The target is a putative coenzyme PQQ synthesis protein D (PqqD) from Desulfamplus magnetovallimortis.

Target sequence: MREKLGKKLCINNDLTWRDLNGELVVLNSKNGDYHMFNEVGRLIWLALVDNQNTSDIATSITESFEVDFDHALKDVQNFVHDIAQRGLLK

The starting design is a minibinder of 80 residues: PSEEIRRRAEEISREYIPKMREAQKRGDEKEVDRLIKEMAHALARAAGLDPDRGYGYGGQSIPFYDPEYVEAFARILAQQ

Backbone model:
């Protein structure tokens, strides 16, 4: 799987996750790895599950946190890169 | 992960997963969520990770090593 800015991103179907109302936990039931996301990571994850693109996600971050769009976009891109490296994307 | 981290992760899972199941049986979803967060933080600390770094710089992968507890945890997470 190859990740690019602007490509539609898909969460791996083998994951079980639960919204903890401020944090989010993801379990890969195939290998037993789990991931814990803070409030910003939770927002990005839920938006990816909802098939939002990185630009729209960055906008949502600027609405919830005191950061500008360029900063938010970089954070989204870093998050996507990290979860791709962990096998959480298709 | 070292054998020590693996052993501690098994001990933590063995403590928390039964508590989560009991809370679910009595319908106490707030306690289930509290226990999930508490276990995740304990596992992160046992692995030498900072649970408060969040998505982390990309969140942190911490292996479960007991397959029975992995499946049990998956069922707990899915039951919202």
């Amino acid at each position: 799987m190859r990740e690019k800015l602007g490509k539609k991103l898909c969460i791996n179907n083998d994951l079980t996750w639960r919204d903890l109302n401020g944090e989010l936990v993801v379990l890969n039931s195939k290998n037993g790895d789990y991931h814990m996301f803070n409030e910003v990571g939770r927002l990005i994850w839920l938006a990816l599950v909802d098939n939002q693109n990185t630009s729209d996600i960055a906008t949502s971050i600027t609405e919830s946190f005191e950061v500008d769009f360029d900063h938010a976009l970089k954070d989204v891109q870093n998050f996507v890169h990290d979860i791709a490296q962990r096998g959480l994307l298709k | 992960p070292s054998e020590e981290i693996r052993r501690r992760a098994e001990e933590i899972s063995r403590e928390y997963i039964p508590k989560m199941r009991e809370a679910q049986k009595r319908g106490d979803e707030k306690e289930v969520d509290r226990l999930i967060k508490e276990m995740a933080h304990a596992l992160a600390r046992a692995a030498g990770l900072d649970p408060d770094r969040g998505y982390g710089y990309g969140g942190q992968s911490i292996p479960f090593y007991d397959p029975e507890y992995v499946e049990a945890f998956a069922r707990i997470l899915a039951q919202q």

The site spreads across the target's strands, including R18, V25, L27 and the stretch from G32 to F37, and reaches into neighboring loops and helices. Every structure and outcome here is computed, and none comes from an assay. Each variant makes one or more swaps in the binder and is compared with the template, the best design so far.

## Variant 1: position 36

What does I to E at position 36, in helix 2, do?

Prediction: It scores far below the template. Isoleucine lies against the target's R18 and L20, but with glutamate no reliable complex emerges. A charge probably sits poorly in this greasy contact, even with an arginine nearby.

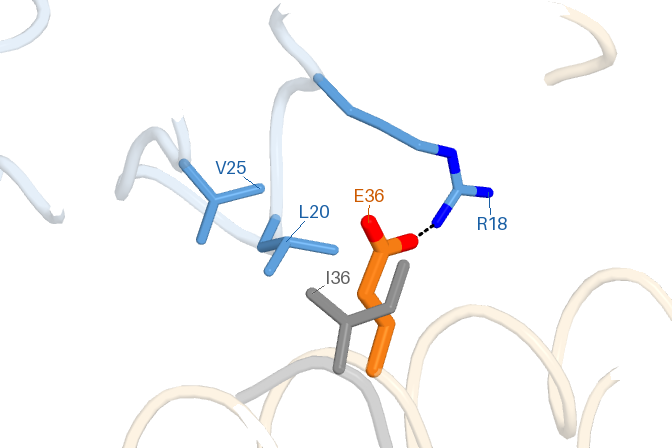
I to E at position 36 near target R18, L20 and V25, with the old side chain gray, the new one orange and target residues blue. Only one of the repeated predictions is pictured each time, with dashes for its possible hydrogen bonds; the text counts only contacts that most of the models share.

## Variant 2: positions 59, 70 and 77

How do G to Q at position 59, V to M at 70 and L to F at 77 fare together?

Prediction: The calculation disfavors them. Position 59 trades a backbone hydrogen bond to target R86 for contacts with target D33 and H35. Methionine loses valine's contact with target S29, phenylalanine adds one with target W17, and binder A40 leaves target Y34. No single swap can be blamed.

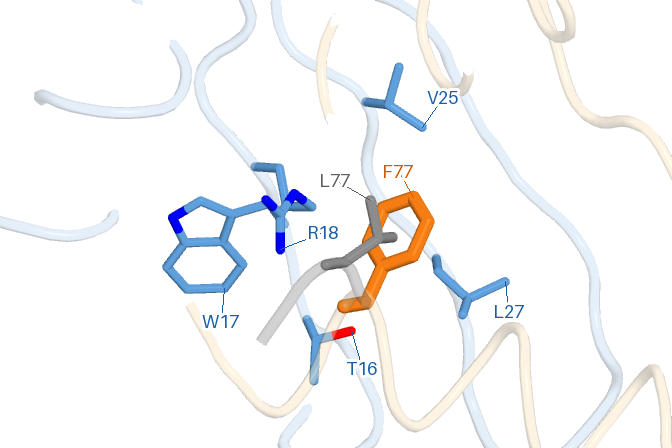
L to F at position 77, with target T16, W17, R18, V25 and L27.

## Variant 3: position 74

What about A to P at position 74, in helix 3?

Prediction: It ranks lower. Alanine only grazes target T16 and L27, while proline rests against L27. Proline lacks the backbone NH that a helix uses for hydrogen bonding, so strain may outweigh the closer contact.

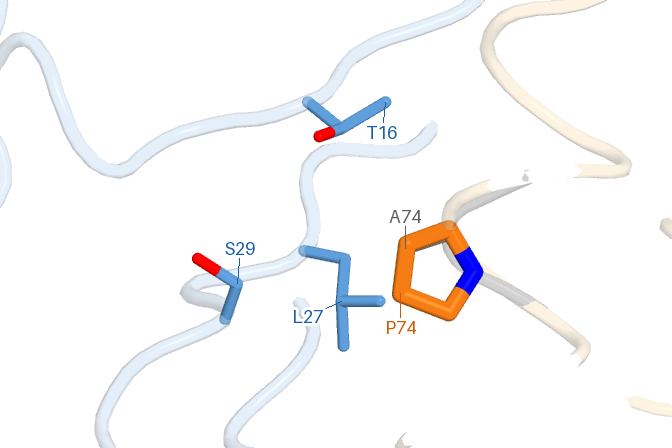
A to P at position 74, with target T16, L27 and S29.

## Variant 4: position 36

How does I to S at position 36 compare?

Prediction: The swap is computed to be strongly unfavorable. Isoleucine's packing against target R18 and L20 again gives way to an uncertain placement. Serine is uncharged, so the problem it shares with glutamate is probably the loss of hydrophobic bulk.

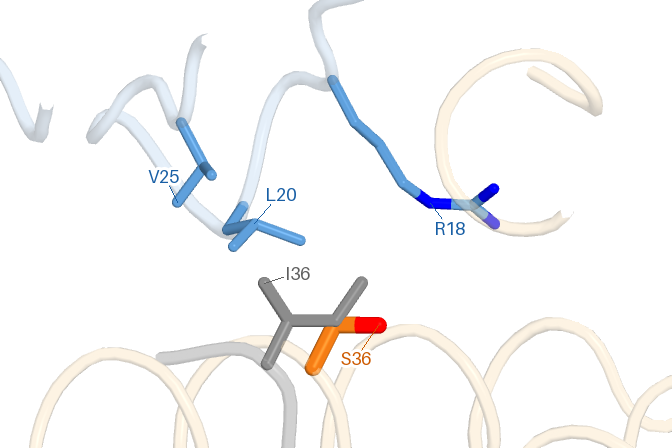
I to S at position 36, with target R18, L20 and V25.

## Variant 5: position 40

What follows from A to F at position 40, in helix 2?

Prediction: It scores above the template and replaces it. Alanine touches target Y34 and makes a backbone hydrogen bond to it. Phenylalanine packs against both Y34 and target M36, plausibly filling space that a methyl group leaves empty. Binder I36 and F73 also gain contacts with Y34, while binder Y55 lets go of target F37 and N38.

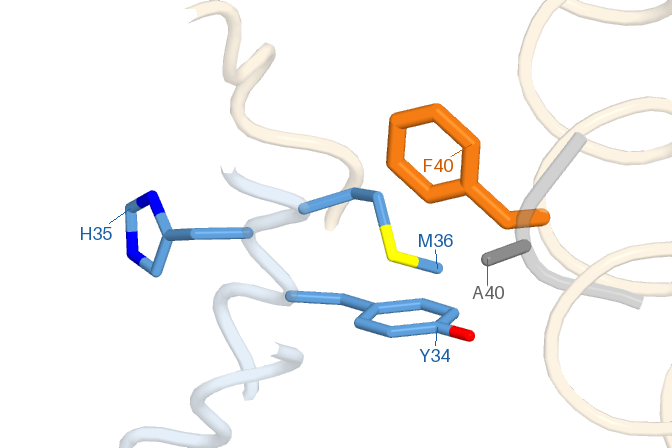
A to F at position 40, with target Y34, H35 and M36.

## Variant 6: position 63

What is the effect of P to R at position 63, in the binder's strand?

Prediction: The calculation favors it, and it joins F40 in the template. Proline hardly reaches target G32 and D33, whereas arginine forms a salt bridge with that aspartate. The charge pairing is a likely reason, though removing proline may also suit the strand.

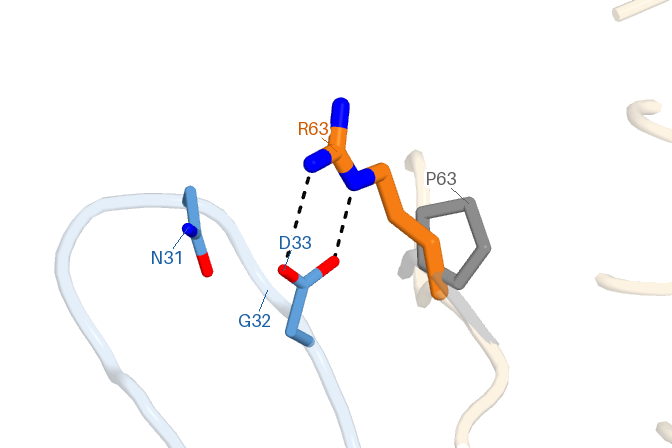
P to R at position 63, with target N31, G32 and D33.

## Variant 7: position 60

How does Q to F at position 60, in the same strand, fare?

Prediction: It is predicted to be deleterious. The backbone still pairs with target M36, and the ring now packs on it too. Elsewhere, binder I36 and G59 lose hydrogen bonds to target Y34 and R86, so fitting the ring may cost more than it returns.

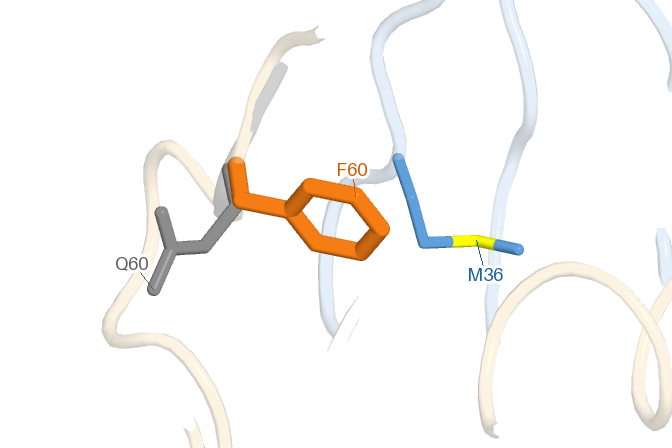
Q to F at position 60, with target M36.

## Variant 8: position 29

What does E to M at position 29, in helix 2, change?

Prediction: The variant ranks lower. Glutamate forms a salt bridge with target R18, which neutral methionine only brushes. Binder I76 also loses its backbone hydrogen bond to R18, suggesting that the acid helps position the arginine.

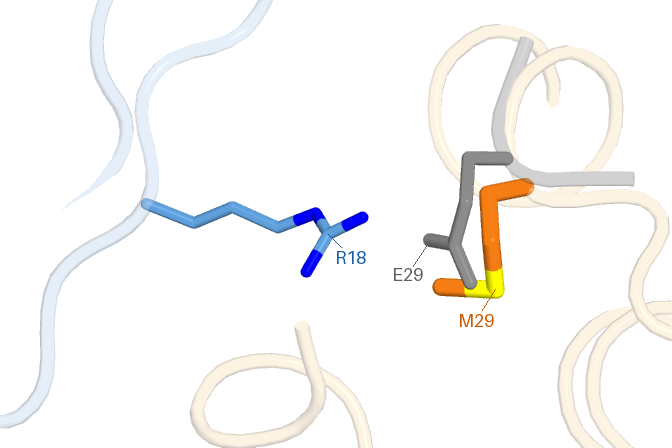
E to M at position 29, with target R18.

## Variant 9: position 77

What happens with L to W at position 77, in helix 3?

Prediction: It is strongly disfavored. Leucine nestles among target T16, R18, V25 and L27. Tryptophan reaches target W17 and Y34 but leaves L27, and the hydrogen bond from binder I76 to R18 disappears. The large ring seems a poor fit for this patch.

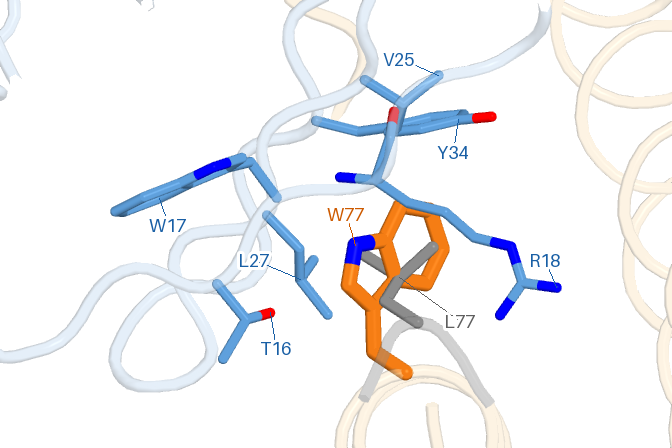
L to W at position 77, with target T16, W17, R18, V25, L27 and Y34.

## Variant 10: positions 30, 55 and 70

What comes of K to E at position 30, Y to G at 55 and V to L at 70?

Prediction: The set is computed to be neutral, and the template stays. Position 30 has no stable target contact either way. Tyrosine 55 has none in this template, and glycine only skims target R86. Leucine keeps valine's contacts with target S29 and G32 and adds L27, with no evident overall gain.

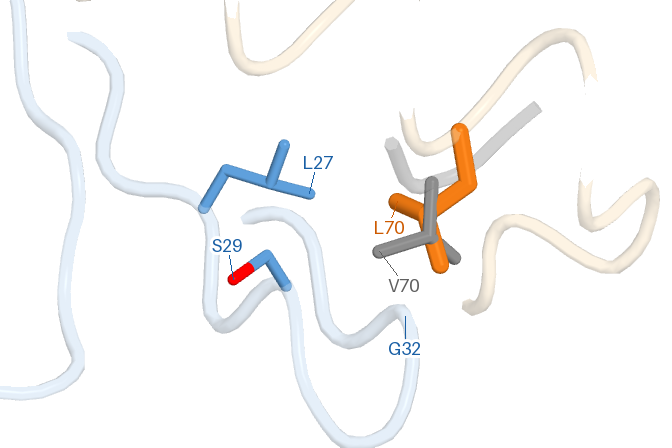
V to L at position 70, with target L27, S29 and G32.

## Variant 11: positions 37, 58 and 77

How about K to S at position 37, G to A at 58 and L to V at 77?

Prediction: Together they score below the template. Serine replaces lysine's salt bridge to target E23 with a hydrogen bond and loses target L20, while alanine gains target F37. The shorter valine touches target T16 and W17 but misses R18, V25 and L27. Binder F64 also unpairs from target G32. Any of these losses could contribute.

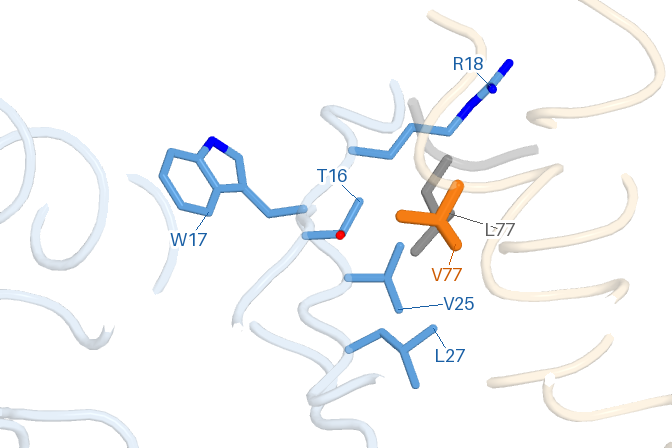
L to V at position 77, with target T16, W17, R18, V25 and L27.

## Variant 12: position 70

What does V to K at position 70, in helix 3, bring?

Prediction: It ranks about level, so valine stays. Lysine keeps the contacts with target S29 and G32, hydrogen bonds to the S29 backbone and reaches target L27, which binder F73 gives up. These changes may cancel.

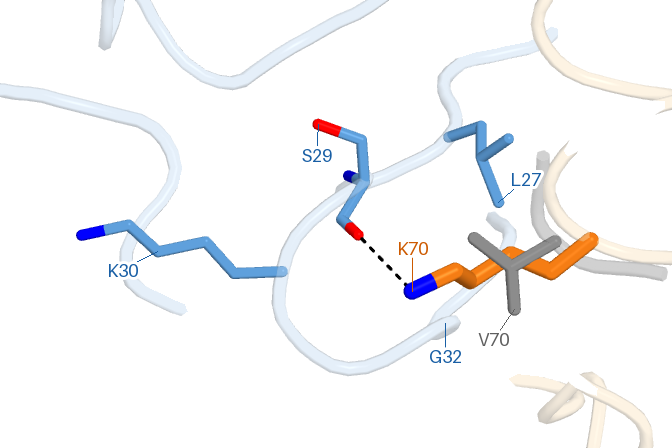
V to K at position 70, with target L27, S29, K30 and G32.

## Variant 13: position 33

How does D to Q at position 33, in helix 2, turn out?

Prediction: It is computed to be unfavorable. Glutamine still lies against target L20 but cannot make aspartate's salt bridge with target R18, and binder K37 slips off L20. As at position 29, the negative charge appears to matter.

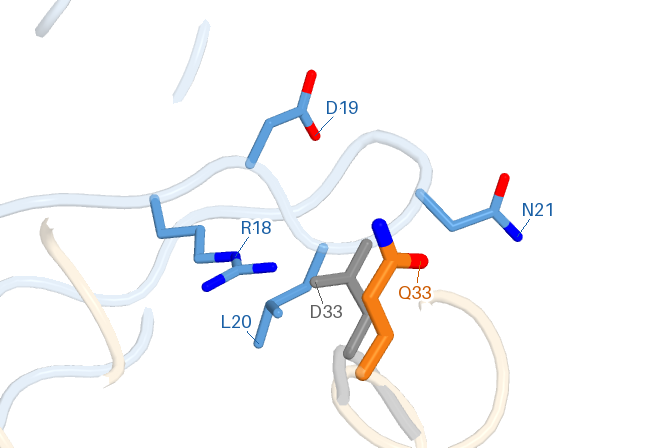
D to Q at position 33, with target R18, D19, L20 and N21.

## Variant 14: position 32

What about V to Y at position 32, also in helix 2?

Prediction: It ranks far lower. Valine scarcely touches target R18, yet tyrosine yields no dependable binding pose. The contacts do not explain this, though the ring might disturb the binder's own packing.

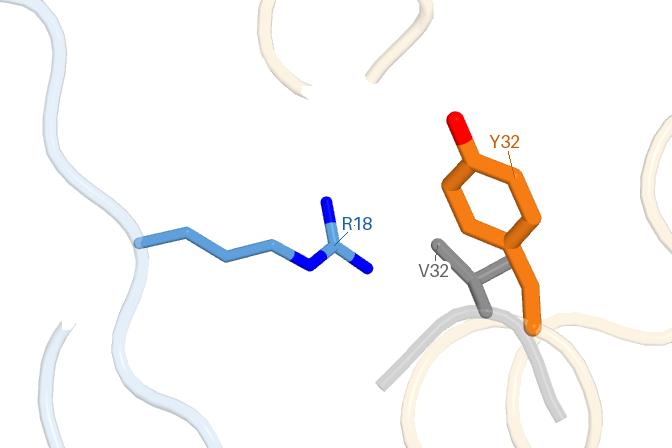
V to Y at position 32, with target R18.

## Variant 15: position 77

What does L to F at position 77 do on its own?

Prediction: It is predicted to be strongly deleterious. Phenylalanine keeps leucine's partners and adds target W17, but binder I76 loses its hydrogen bond to target R18, as it does with tryptophan. Shape seems to count for more here than added contact.

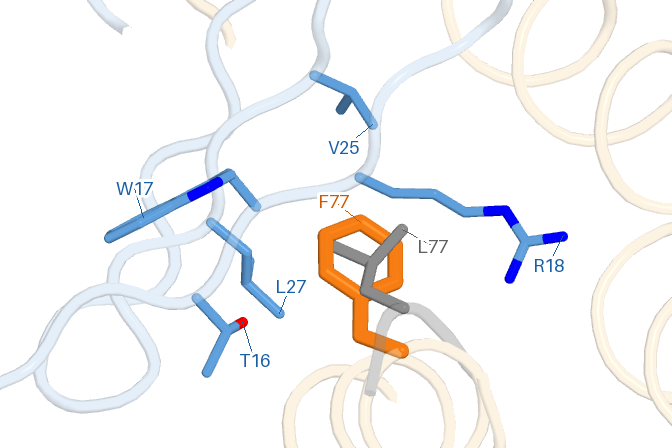
L to F at position 77, with target T16, W17, R18, V25 and L27.

## Variant 16: position 79

How does Q to D at position 79, near the binder's C terminus, compare?

Prediction: The calculation finds little difference, and the swap is not kept. Glutamine is only marginally in touch with target R18 in this template. Aspartate makes a backbone hydrogen bond to it but no salt bridge, which may be why the charge adds little.

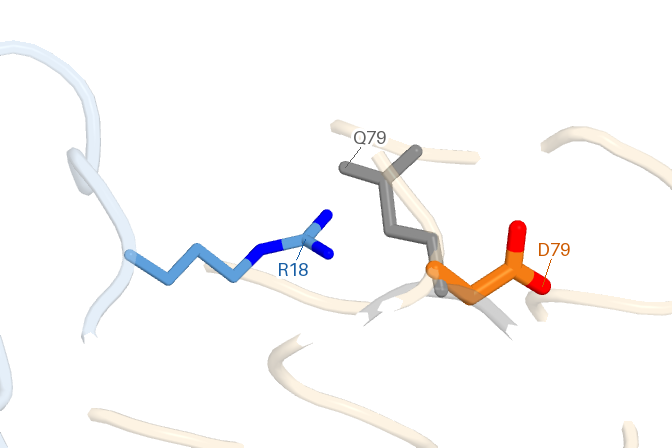
Q to D at position 79, with target R18.

## Variant 17: positions 37, 77 and 78

What follows from K to L at position 37, L to D at 77 and A to K at 78?

Prediction: The combination scores far below the template. No convincing complex is modelled. The swaps remove the lysine that pairs with target E23, put an acid beside target V25 and L27, and enlarge a residue that grazes target T16. Burying aspartate is a plausible culprit, but its effect is not isolated.

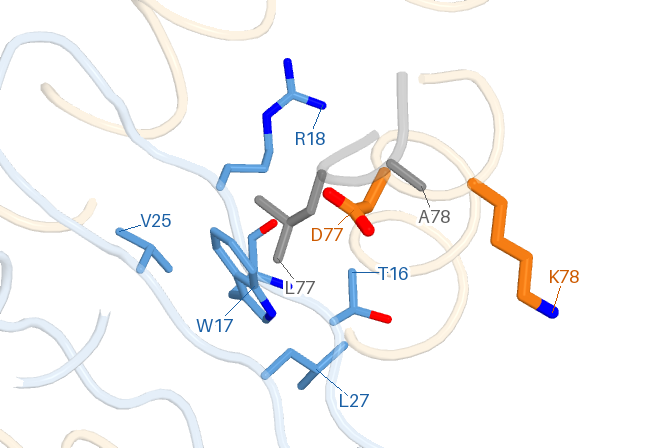
L to D at position 77 and A to K at 78, with target T16, W17, R18, V25 and L27.

## Variant 18: position 40

What is the effect of F to M at position 40?

Prediction: Methionine is disfavored. It keeps the contacts with target Y34 and M36 and adds V25, but binder I36 loses V25 and its hydrogen bond to Y34, and binder K37 loses its salt bridge to target E23. A rigid ring may seat helix 2 better than either a flexible chain or a small alanine.

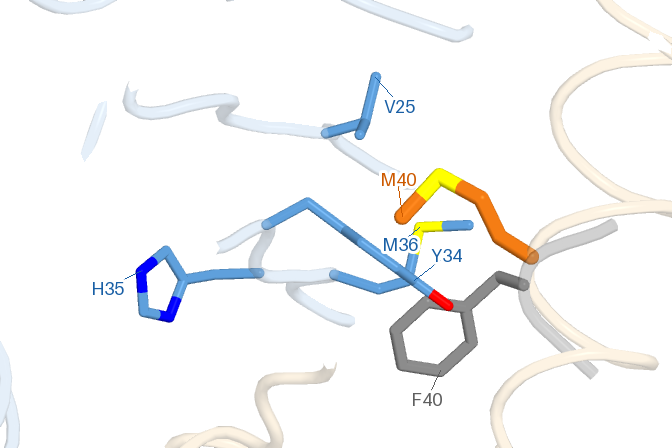
F to M at position 40, with target V25, Y34, H35 and M36.

## Variant 19: positions 52, 55 and 60

How do D to S at position 52, Y to G at 55 and Q to E at 60 fare?

Prediction: They are predicted to be beneficial, and all enter the template. Position 52 stays clear of the target, glycine lightly touches target N38 where tyrosine had no steady partner, and position 60 keeps its backbone pairing with target M36. Nearby, binder G56 and Y57 gain backbone hydrogen bonds to N38, and Y57 packs on target V40. The loop may settle more easily, but no one swap earns the credit: glycine 55 is also in the neutral variant 10.

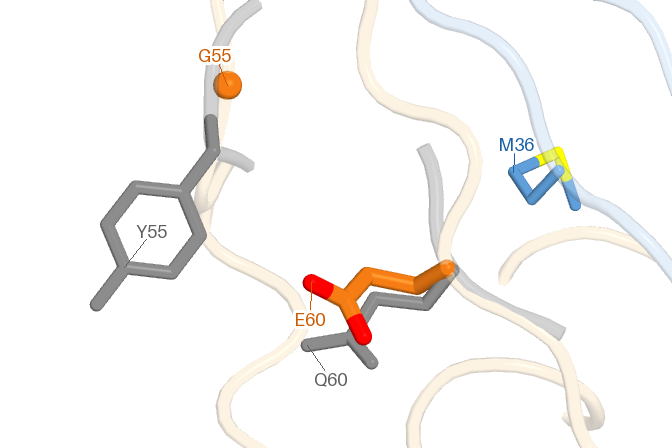
Q to E at position 60 and Y to G at 55, with target M36.

## What the target wants

The best design is variant 19, which carries F40, S52, G55, E60 and R63. It ranks far above the start and has a confidently predicted interface.

Final sequence: PSEEIRRRAEEISREYIPKMREAQKRGDEKEVDRLIKEMFHALARAAGLDPSRGGGYGGESIRFYDPEYVEAFARILAQQ

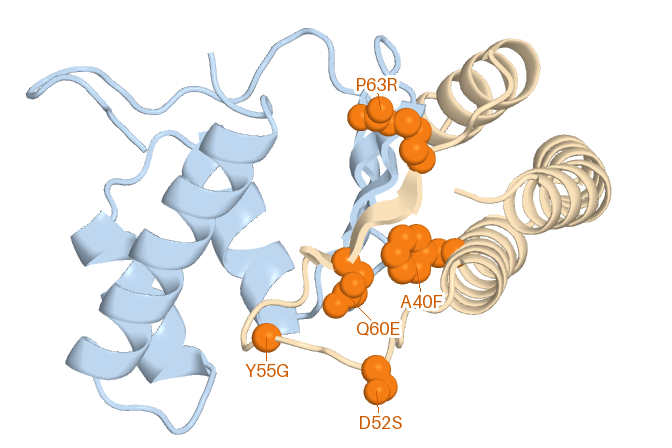
The final complex, with the target pale blue, the binder pale orange and side chains that differ from the start as orange spheres.

The predictions favor a hydrophobic center made of binder I36 against target L20 and V25, an aromatic F40 against target Y34 and M36, and L77 among target T16, R18, V25 and L27. Around it, they favor complementary charges: acids at binder positions 29 and 33 for target R18, and arginine at 63 for target D33. In the final model, the binder's strand and flanking loops also pair backbone to backbone with target G32, Y34, M36 and N38. Positions 70 and 79 appear more tolerant.

The calculations argue against polar residues at binder position 36, aromatic rings at 32, 60 and 77, proline at 74, and neutralizing either acid beside target R18. Extra contacts often come with a lower rank, so the side chains to prefer are those that fit while leaving their neighbors' interactions intact.